Biochemist: How does an antibody grip a site where a helix mixes charged and greasy side chains, next to strands offering both valines and backbone hydrogen bonds? The target is a Gp84-like domain-containing protein from Caudoviricetes.

Target sequence: MFTMTVTQIGTGKTGVVSASARQVVLDHLEASTKRNGFEVTWREPGVEGDVLRDGQIVATWEVTLS

Starting Fv: VH: QVQLVQSGAEVKKPGSSVKVSCKASGGSLSYSAISWVRQAPGQGLEWMGWIIPVFGSTNYAQKFQGRVIITADESSNTAYMELNSLKSEDTAVYYCAKEDGDDDEDPLGDSYYYLDIWGQGTMVTVSS VL: DIVLTQTPLSLPVSLGDQASISCRSSQSIDESKGYNVLHWYLQKPGQSPKLLIYKISDRASGVPDRFSGSGSGTDFTLKISRVEAEDLGVYFCSQITEGFVTTFGAGTKLELK

This is the structural model for those sequences.
């Protein structure tokens, strides 16, 4: 089970989605951020990175295996 | 304001295939999860699968794995559902539906995938 | 496999009655998780389903406040404080699990006595 966790900077609020395939949670993040006016960067491909809005980091994302 | 318009009713013989189209207007399908849901006469709703068109990512309900193919054509803003090896039990109305969960504050958007926008449905009748 | 059990399957009412529809999930629902949340749909005769309540208790746009959703864990309830003619139809609960897999309850038909 791969779990995508997005943690908002400042508030610490988290959003969580899970799937049996890593690519499914990554595709969800890409689709959702694109629809909602965010950008995604990778510190480690497919594992973790940042979420930006207007050039500012507003959240972090990570994928974990359980 | 997105609208989903589906192809017309079809009558099919057992063993054949059907491909139903779902064209969006008023917005792009590319980054949306598009689900297909069917309803046999007098029965409930049955989720078949979804696609995210820009990636071609799909997920199918276990019951339909191996018989259903969901595709999309970004240039025509249209999603398709093909069901193969038709049986009389496949007689149903087939719907496409999409989530409309925009959220300026949540990068995952509305990650709950509720189906807010529905097509009008396509009746597929399978009879000998 | 997730199973959603709706009760009753048929609910005869008079206009103005209060109505209550139950949905029980075979797995506990944790709304803090993106894949495990309950929604309600209404399908009127001859129409496509329409979203009624999402995320257990949030009303969709245009849904009157006589509709309310509640519940936690495995037990969820949709209530209509005063049934109107436009409320007649079949109500479905729906749950989404990992991989964004959607499951529907069998439906509850709200109909006149």
């Amino acid at each position: 089970m791969f779990t995508m966790t997005v943690t908002q900077i400042g508030t610490g609020k988290t959003g969580v989605v899970s799937a049996s395939a890593r690519q499914v949670v990554l595709d969800h993040l890409e689709a959702s951020t694109k629809r909602n006016g965010f950008e995604v960067t990778w510190r480690e491909p497919g594992v973790e990175g940042d979420v930006l809005r207007d050039g500012q980091i507003v959240a972090t994302w990570e994928v974990t295996l359980s | 304001q997105v609208q989903l318009v589906q192809s017309g009713a079809e009558v099919k013989k057992p063993g054949s295939s059907v491909k139903v189209s779902c064209k969006a207007s008023g917005g792009s399908l590319s980054y949306s999860a598009i689900s297909w849901v069917r309803q046999a006469p007098g029965q409930g709703l049955e989720w078949m699968g979804w696609i995210i068109p820009v990636f071609g990512s799909t997920n199918y309900a276990q019951k339909f794995q191996g018989r259903v193919i969901i595709t999309a054509d970004e240039s025509s803003n249209t999603a398709y559902m093909e069901l193969n090896s038709l049986k009389s039990e496949d007689t149903a109305v087939y719907y496409c539906a999409k989530e409309d969960g925009d959220d300026d504050e949540d990068p995952l958007g509305d990650s709950y995938y509720y189906l807010d926008i529905w097509g009008q449905g396509t009746m597929v009748t399978v009879s000998s | 496999d997730i199973v959603l059990t709706q009760t009753p399957l048929s609910l005869p009412v008079s206009l103005g009655d209060q109505a209550s529809i139950s949905c029980r999930s075979s797995q506990s629902i944790d709304e803090s998780k993106g894949y495990n949340v309950l929604h309600w749909y209404l399908q009127k005769p001859g129409q496509s389903p329409k979203l009624l309540i999402y995320k257990i208790s949030d009303r969709a746009s245009g849904v009157p406040d006589r509709f309310s959703g509640s519940g936690s864990g495995t037990d969820f309830t949709l209530k209509i404080s005063r049934v109107e003619a436009e409320d007649l139809g079949v109500y479905f609960c729906s749950q989404i699990t990992e991989g964004f897999v959607t499951t529907f309850g069998a439906g509850t038909k709200l109909e006149l006595k």

Structural biologist: Every structure and binding change here is computed, not measured. H: and L: mark the antibody's heavy and light chains, target residues have no prefix, and numbering is sequential along each chain.

Initially, H:Y31, H:W50, H:I52 and H:F55 line the helix, and H:E99 pairs with R35. H:P107 and H:L108 reach V6 on a strand, while L:G99 bonds to the S18 backbone. This design is our first reference, the best so far on which each variant is built.

Biochemist: Would H:I52V+H:G109N+H:S111D count as affinity maturation?

Structural biologist: No, it erodes predicted affinity. In the reference, H:I52 rests against D27, the H:G109 backbone bonds to S32, and H:S111 grazes V17 and H28. The variant cannot be placed reliably, so the cause remains open.

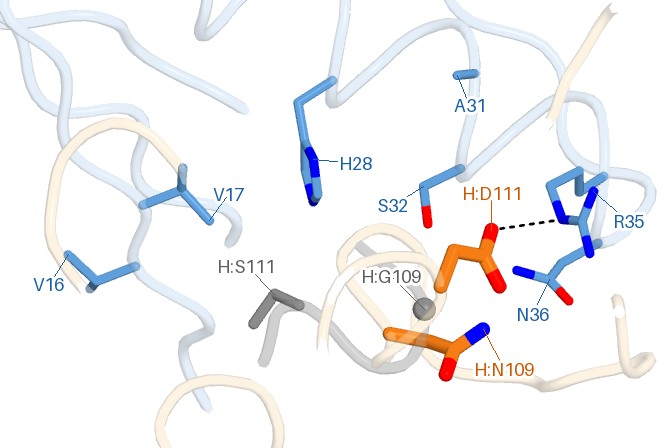
H:G109N and H:S111D near V17, H28 and S32, with old side chains gray, new ones orange and target residues blue. Dashes in these pictures mark polar contacts in a single prediction; some don't hold up in repeat predictions, and the text doesn't count them.

Biochemist: Assume H:F55K+H:E99L+L:F100L is introduced. Is binding predicted to drop?

Structural biologist: Yes, it is. H:F55 normally lies across D27, E30 and A31, and L:F100 against V17, V24 and H28. Both rings go, along with the charge that pairs with R35. Any of these losses could matter, and the new arrangement is uncertain.

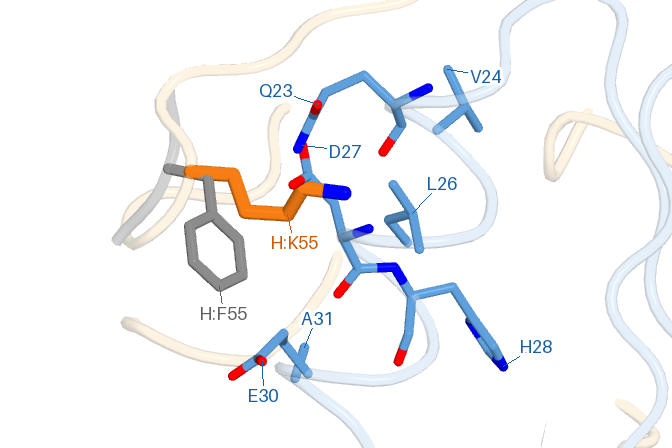
H:F55K near D27, E30 and A31, overlaid on the reference pose.

Biochemist: Your verdict on H:Y31K+H:D103Q+L:F100K: tighter, looser or the same?

Structural biologist: Looser, as modelled. H:Y31 originally contacts A31, K34 and R35, and the H:D103 backbone bonds to N36. Lysines might sit poorly beside positive K34 and R35 or greasy V17 and V24, but no dependable structure confirms that.

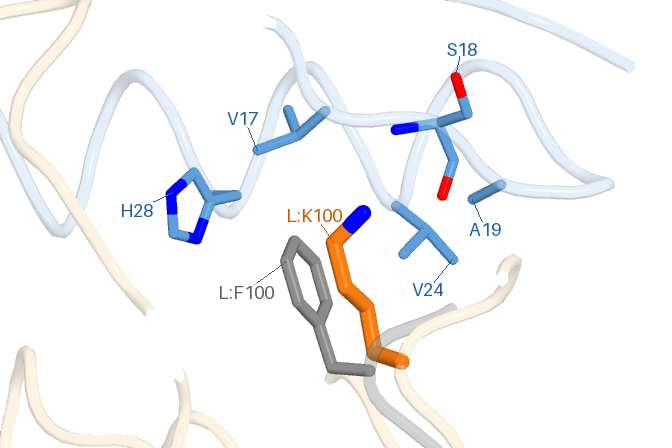
L:F100K near V17, V24 and H28, overlaid on the reference pose.

Biochemist: Would H:E105W mature affinity?

Structural biologist: No, computed affinity falls. The glutamate only brushes Q8 and F38, and the tryptophan's placement is unresolved. The contacts don't explain this loss.

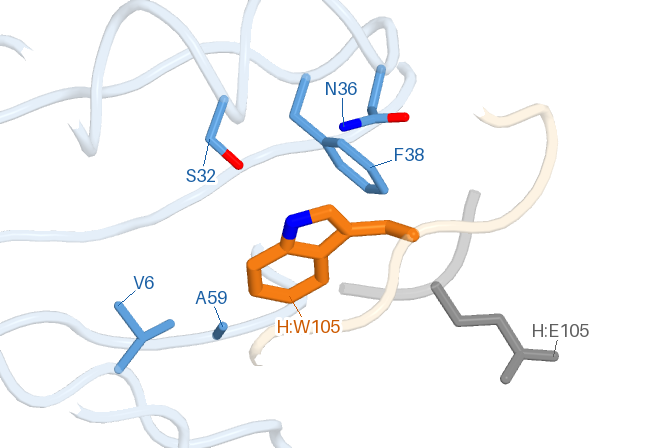
H:E105W with V6, N36 and F38.

Biochemist: With H:Y31M+H:E99Y+H:D104L, should binding drop?

Structural biologist: Yes, it's predicted to drop. The mutations remove the ring against A31, K34 and R35, abolish the R35 salt bridge, and alter a residue whose backbone bonds to R53. With no trustworthy pose, I can't apportion blame.

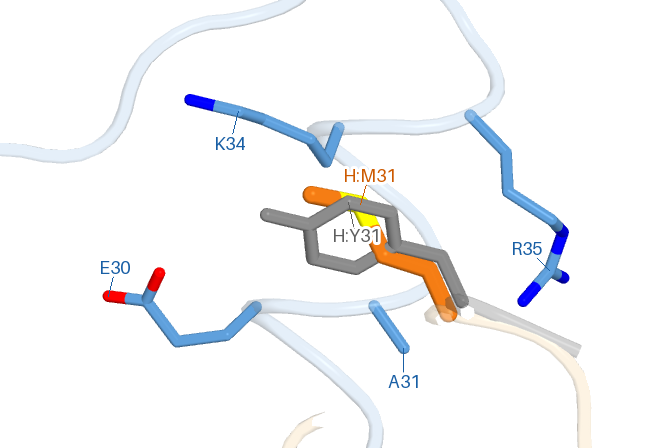
H:Y31M near A31, K34 and R35, overlaid on the reference pose.

Biochemist: Is H:F55W tighter, looser or the same?

Structural biologist: Looser, by prediction. Phenylalanine covers D27, E30 and A31. The larger indole may fit that patch badly, though its position is unclear.

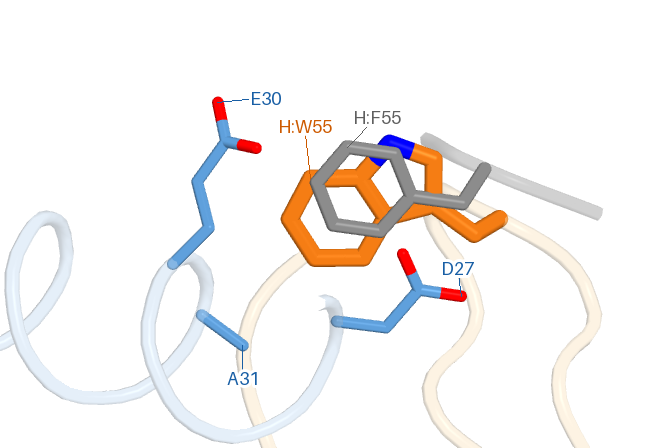
H:F55W beside D27, E30 and A31.

Biochemist: Would H:F55I be affinity-maturing?

Structural biologist: No, it lowers predicted affinity, again without a convincing pose. Since both a larger ring and a branched aliphatic group lose, I infer that this patch prefers phenylalanine's shape over hydrophobicity alone.

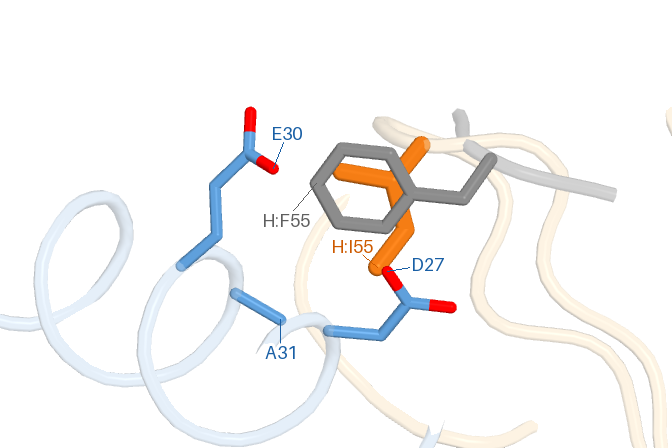
H:F55I beside D27, E30 and A31.

Biochemist: Suppose we introduce L:F100V. Does binding drop?

Structural biologist: No, it's predicted to stay about level. Valine gives up V17, V24 and H28 and merely skims S18. H:Y113 loses H28 and H:G109 loses its bond to S32, but H:Y112 now leans on H28, perhaps compensating. The starting design remains the reference.

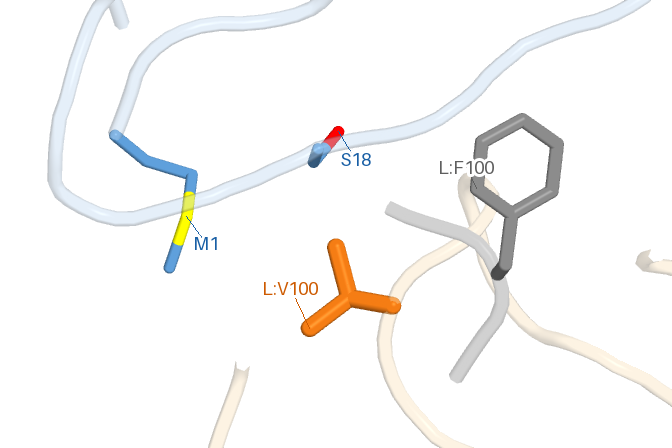
L:F100V near M1 and S18, with the earlier binder overlaid on the new pose.

Biochemist: What's the verdict on H:I52R+H:D104N+L:Y35R?

Structural biologist: Looser predicted binding. The original residues contact D27, bond through the backbone to R53, and graze S18, respectively. Arginine could in principle pair with D27, but no reliable complex emerges to show that or explain the loss.

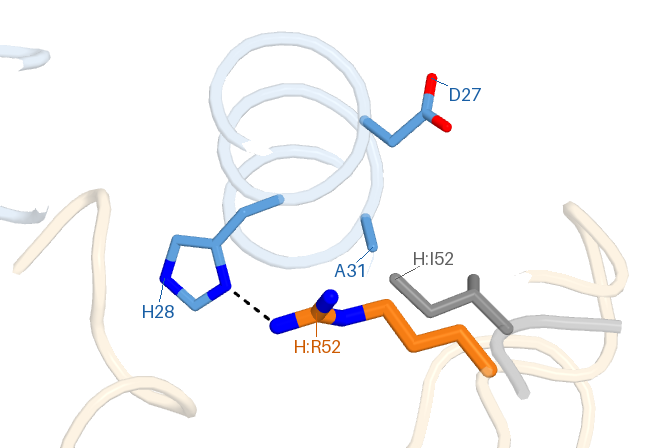
H:I52R near D27, H28 and A31.

Biochemist: Would H:D106Y+H:S111F+L:S32N mature affinity?

Structural biologist: Yes, predicted affinity rises greatly. H:D106 hardly reaches Q8, N36 and F38, whereas tyrosine nestles against S32, T33, N36, F38 and V51. H:S111 only skirts V17 and H28, whereas phenylalanine presses on M4, V6, G15 and V17. L:S32N trades a faint touch on V16 for one on T14.

Backbone hydrogen bonds from H:D103, H:D104 and H:P107 disappear, while packing extends from H:I52 to A31, H:P107 to A59 and H:L108 to K13. Burying nonpolar surface under the rings plausibly outweighs the losses, although no mutation is tested alone. All three carry forward as the new reference.

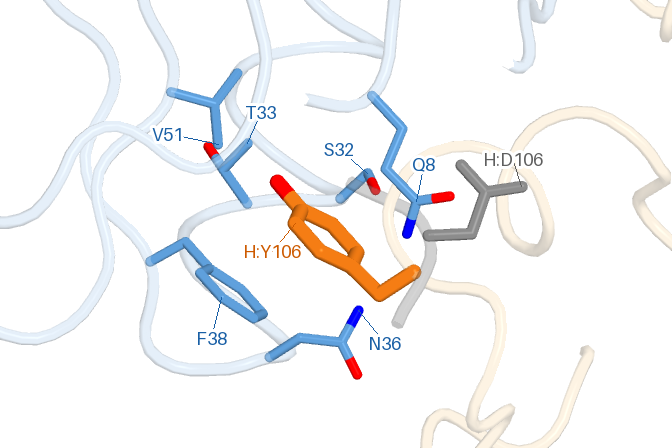
H:D106Y among T33, N36, F38 and V51.

Biochemist: Add H:Y31F+H:I52F+H:F55R to that. Is a drop expected?

Structural biologist: Yes, a large one is predicted. In the reference, H:Y31 meets A31 and K34, H:I52 meets D27, H28 and A31, and H:F55 meets D27 and E30. Reshaping them together may spoil the fit along the helix, but the variant's geometry is too uncertain to say.

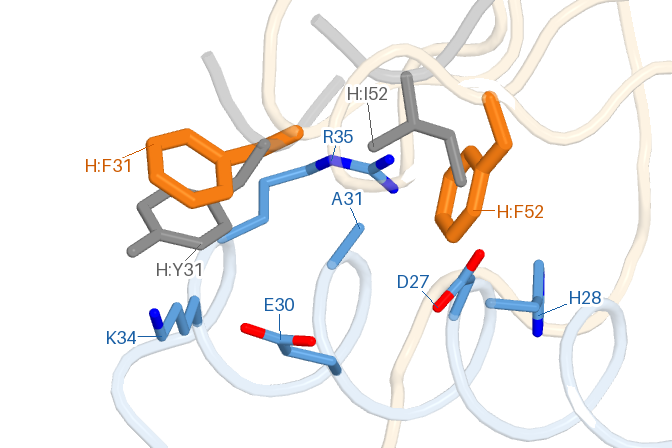
H:Y31F and H:I52F near D27, H28, A31 and K34.

Biochemist: Tighter, looser or the same for L:G34L?

Structural biologist: Tighter, in the prediction. Glycine scarcely meets V16. Leucine lies against G15 and V17 and makes a backbone-to-backbone hydrogen bond with V16, while H:F111 exchanges V6 for L29 and S32. Leucine probably covers nonpolar strand surface and steadies the loop for backbone pairing. It joins the reference.

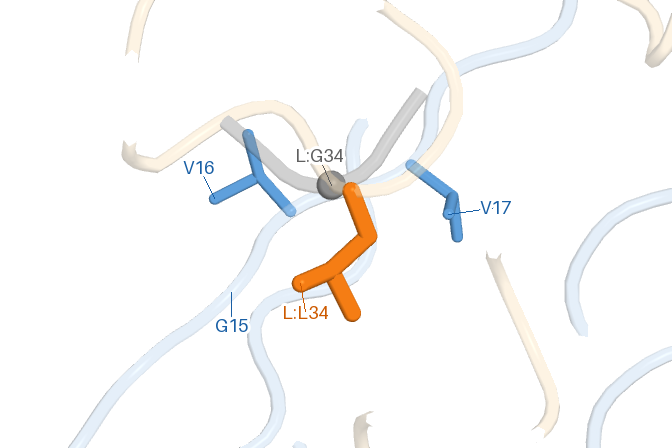
L:G34L alongside G15, V16 and V17.

Biochemist: Would H:Y113W be a maturing change?

Structural biologist: No, it sharply erodes computed affinity. Tyrosine both touches H28 and hydrogen-bonds to it; tryptophan keeps the packing without the bond. That suggests the hydroxyl matters, though extra bulk may also hurt.

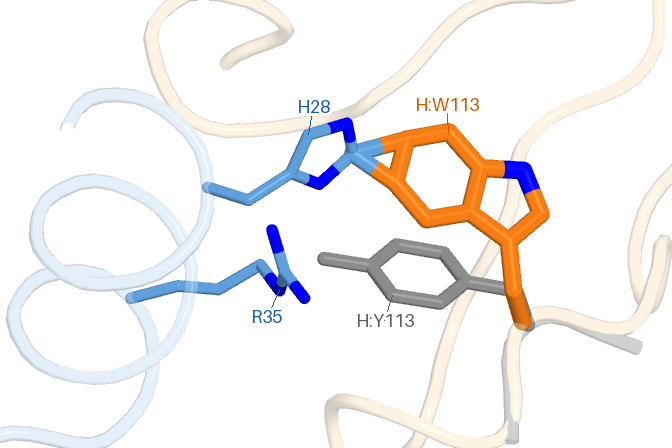
H:Y113W with H28 and R35.

Biochemist: Assume H:E99Y on its own. Does binding fall?

Structural biologist: Yes, it's predicted to fall. Glutamate lies against R35 and forms a salt bridge, while neutral tyrosine barely reaches it. H:F111 also loses M4. The missing charge pair is the likeliest cause, consistent with the earlier combinations that remove it.

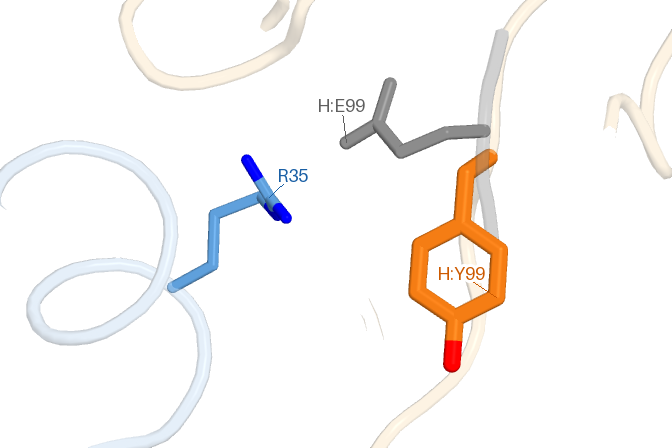
H:E99Y beside R35.

Biochemist: And your verdict on H:W50Y?

Structural biologist: Looser, as computed. Tryptophan spans V24 and H28. Tyrosine keeps H28 and adds a hydrogen bond to it, but loses V24. Apparently that bond doesn't repay the lost nonpolar coverage.

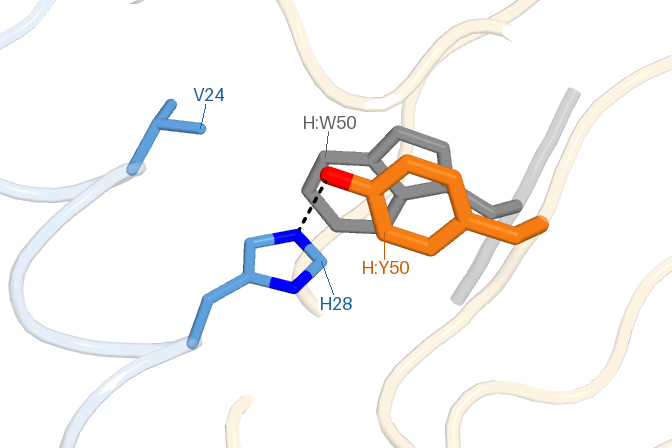
H:W50Y near V24 and H28.

Biochemist: Which design comes out best overall?

Structural biologist: The one carrying H:D106Y+H:S111F+L:S32N+L:G34L. Its predicted binding is far better than the start's, with moderate confidence in the interface.

Its sequence: VH: QVQLVQSGAEVKKPGSSVKVSCKASGGSLSYSAISWVRQAPGQGLEWMGWIIPVFGSTNYAQKFQGRVIITADESSNTAYMELNSLKSEDTAVYYCAKEDGDDDEYPLGDFYYYLDIWGQGTMVTVSS VL: DIVLTQTPLSLPVSLGDQASISCRSSQSIDENKLYNVLHWYLQKPGQSPKLLIYKISDRASGVPDRFSGSGSGTDFTLKISRVEAEDLGVYFCSQITEGFVTTFGAGTKLELK

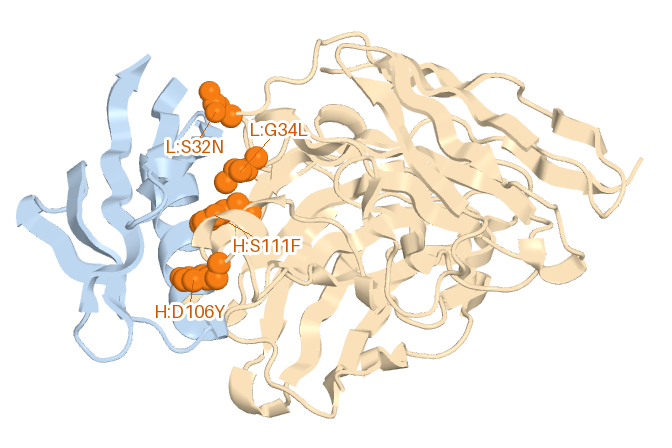
The whole final complex, with the target pale blue, the binder pale orange and side chains that differ from the start as orange spheres.

Biochemist: So what does this target want from a binder?

Structural biologist: The predictions favor nonpolar coverage of the strands and adjoining helix: aromatic H:Y106 against T33, N36 and F38, together with H:F111 against M4, V17 and L29. They also favor aliphatic L:L34 over G15 and V17, with its backbone paired to V16.

Along the helix, they favor keeping the acid H:E99 for R35, the hydrogen-bonding H:Y113 for H28, the broad H:W50 ring over V24, and H:F55 against D27 and E30. L:F100 appears more negotiable, tolerating valine with rearranged contacts.

They argue against neutralizing H:E99, remodelling several helix contacts at once, or adding bulk indiscriminately: tryptophan in place of H:F55, H:E105 or H:Y113 weakens predicted binding each time.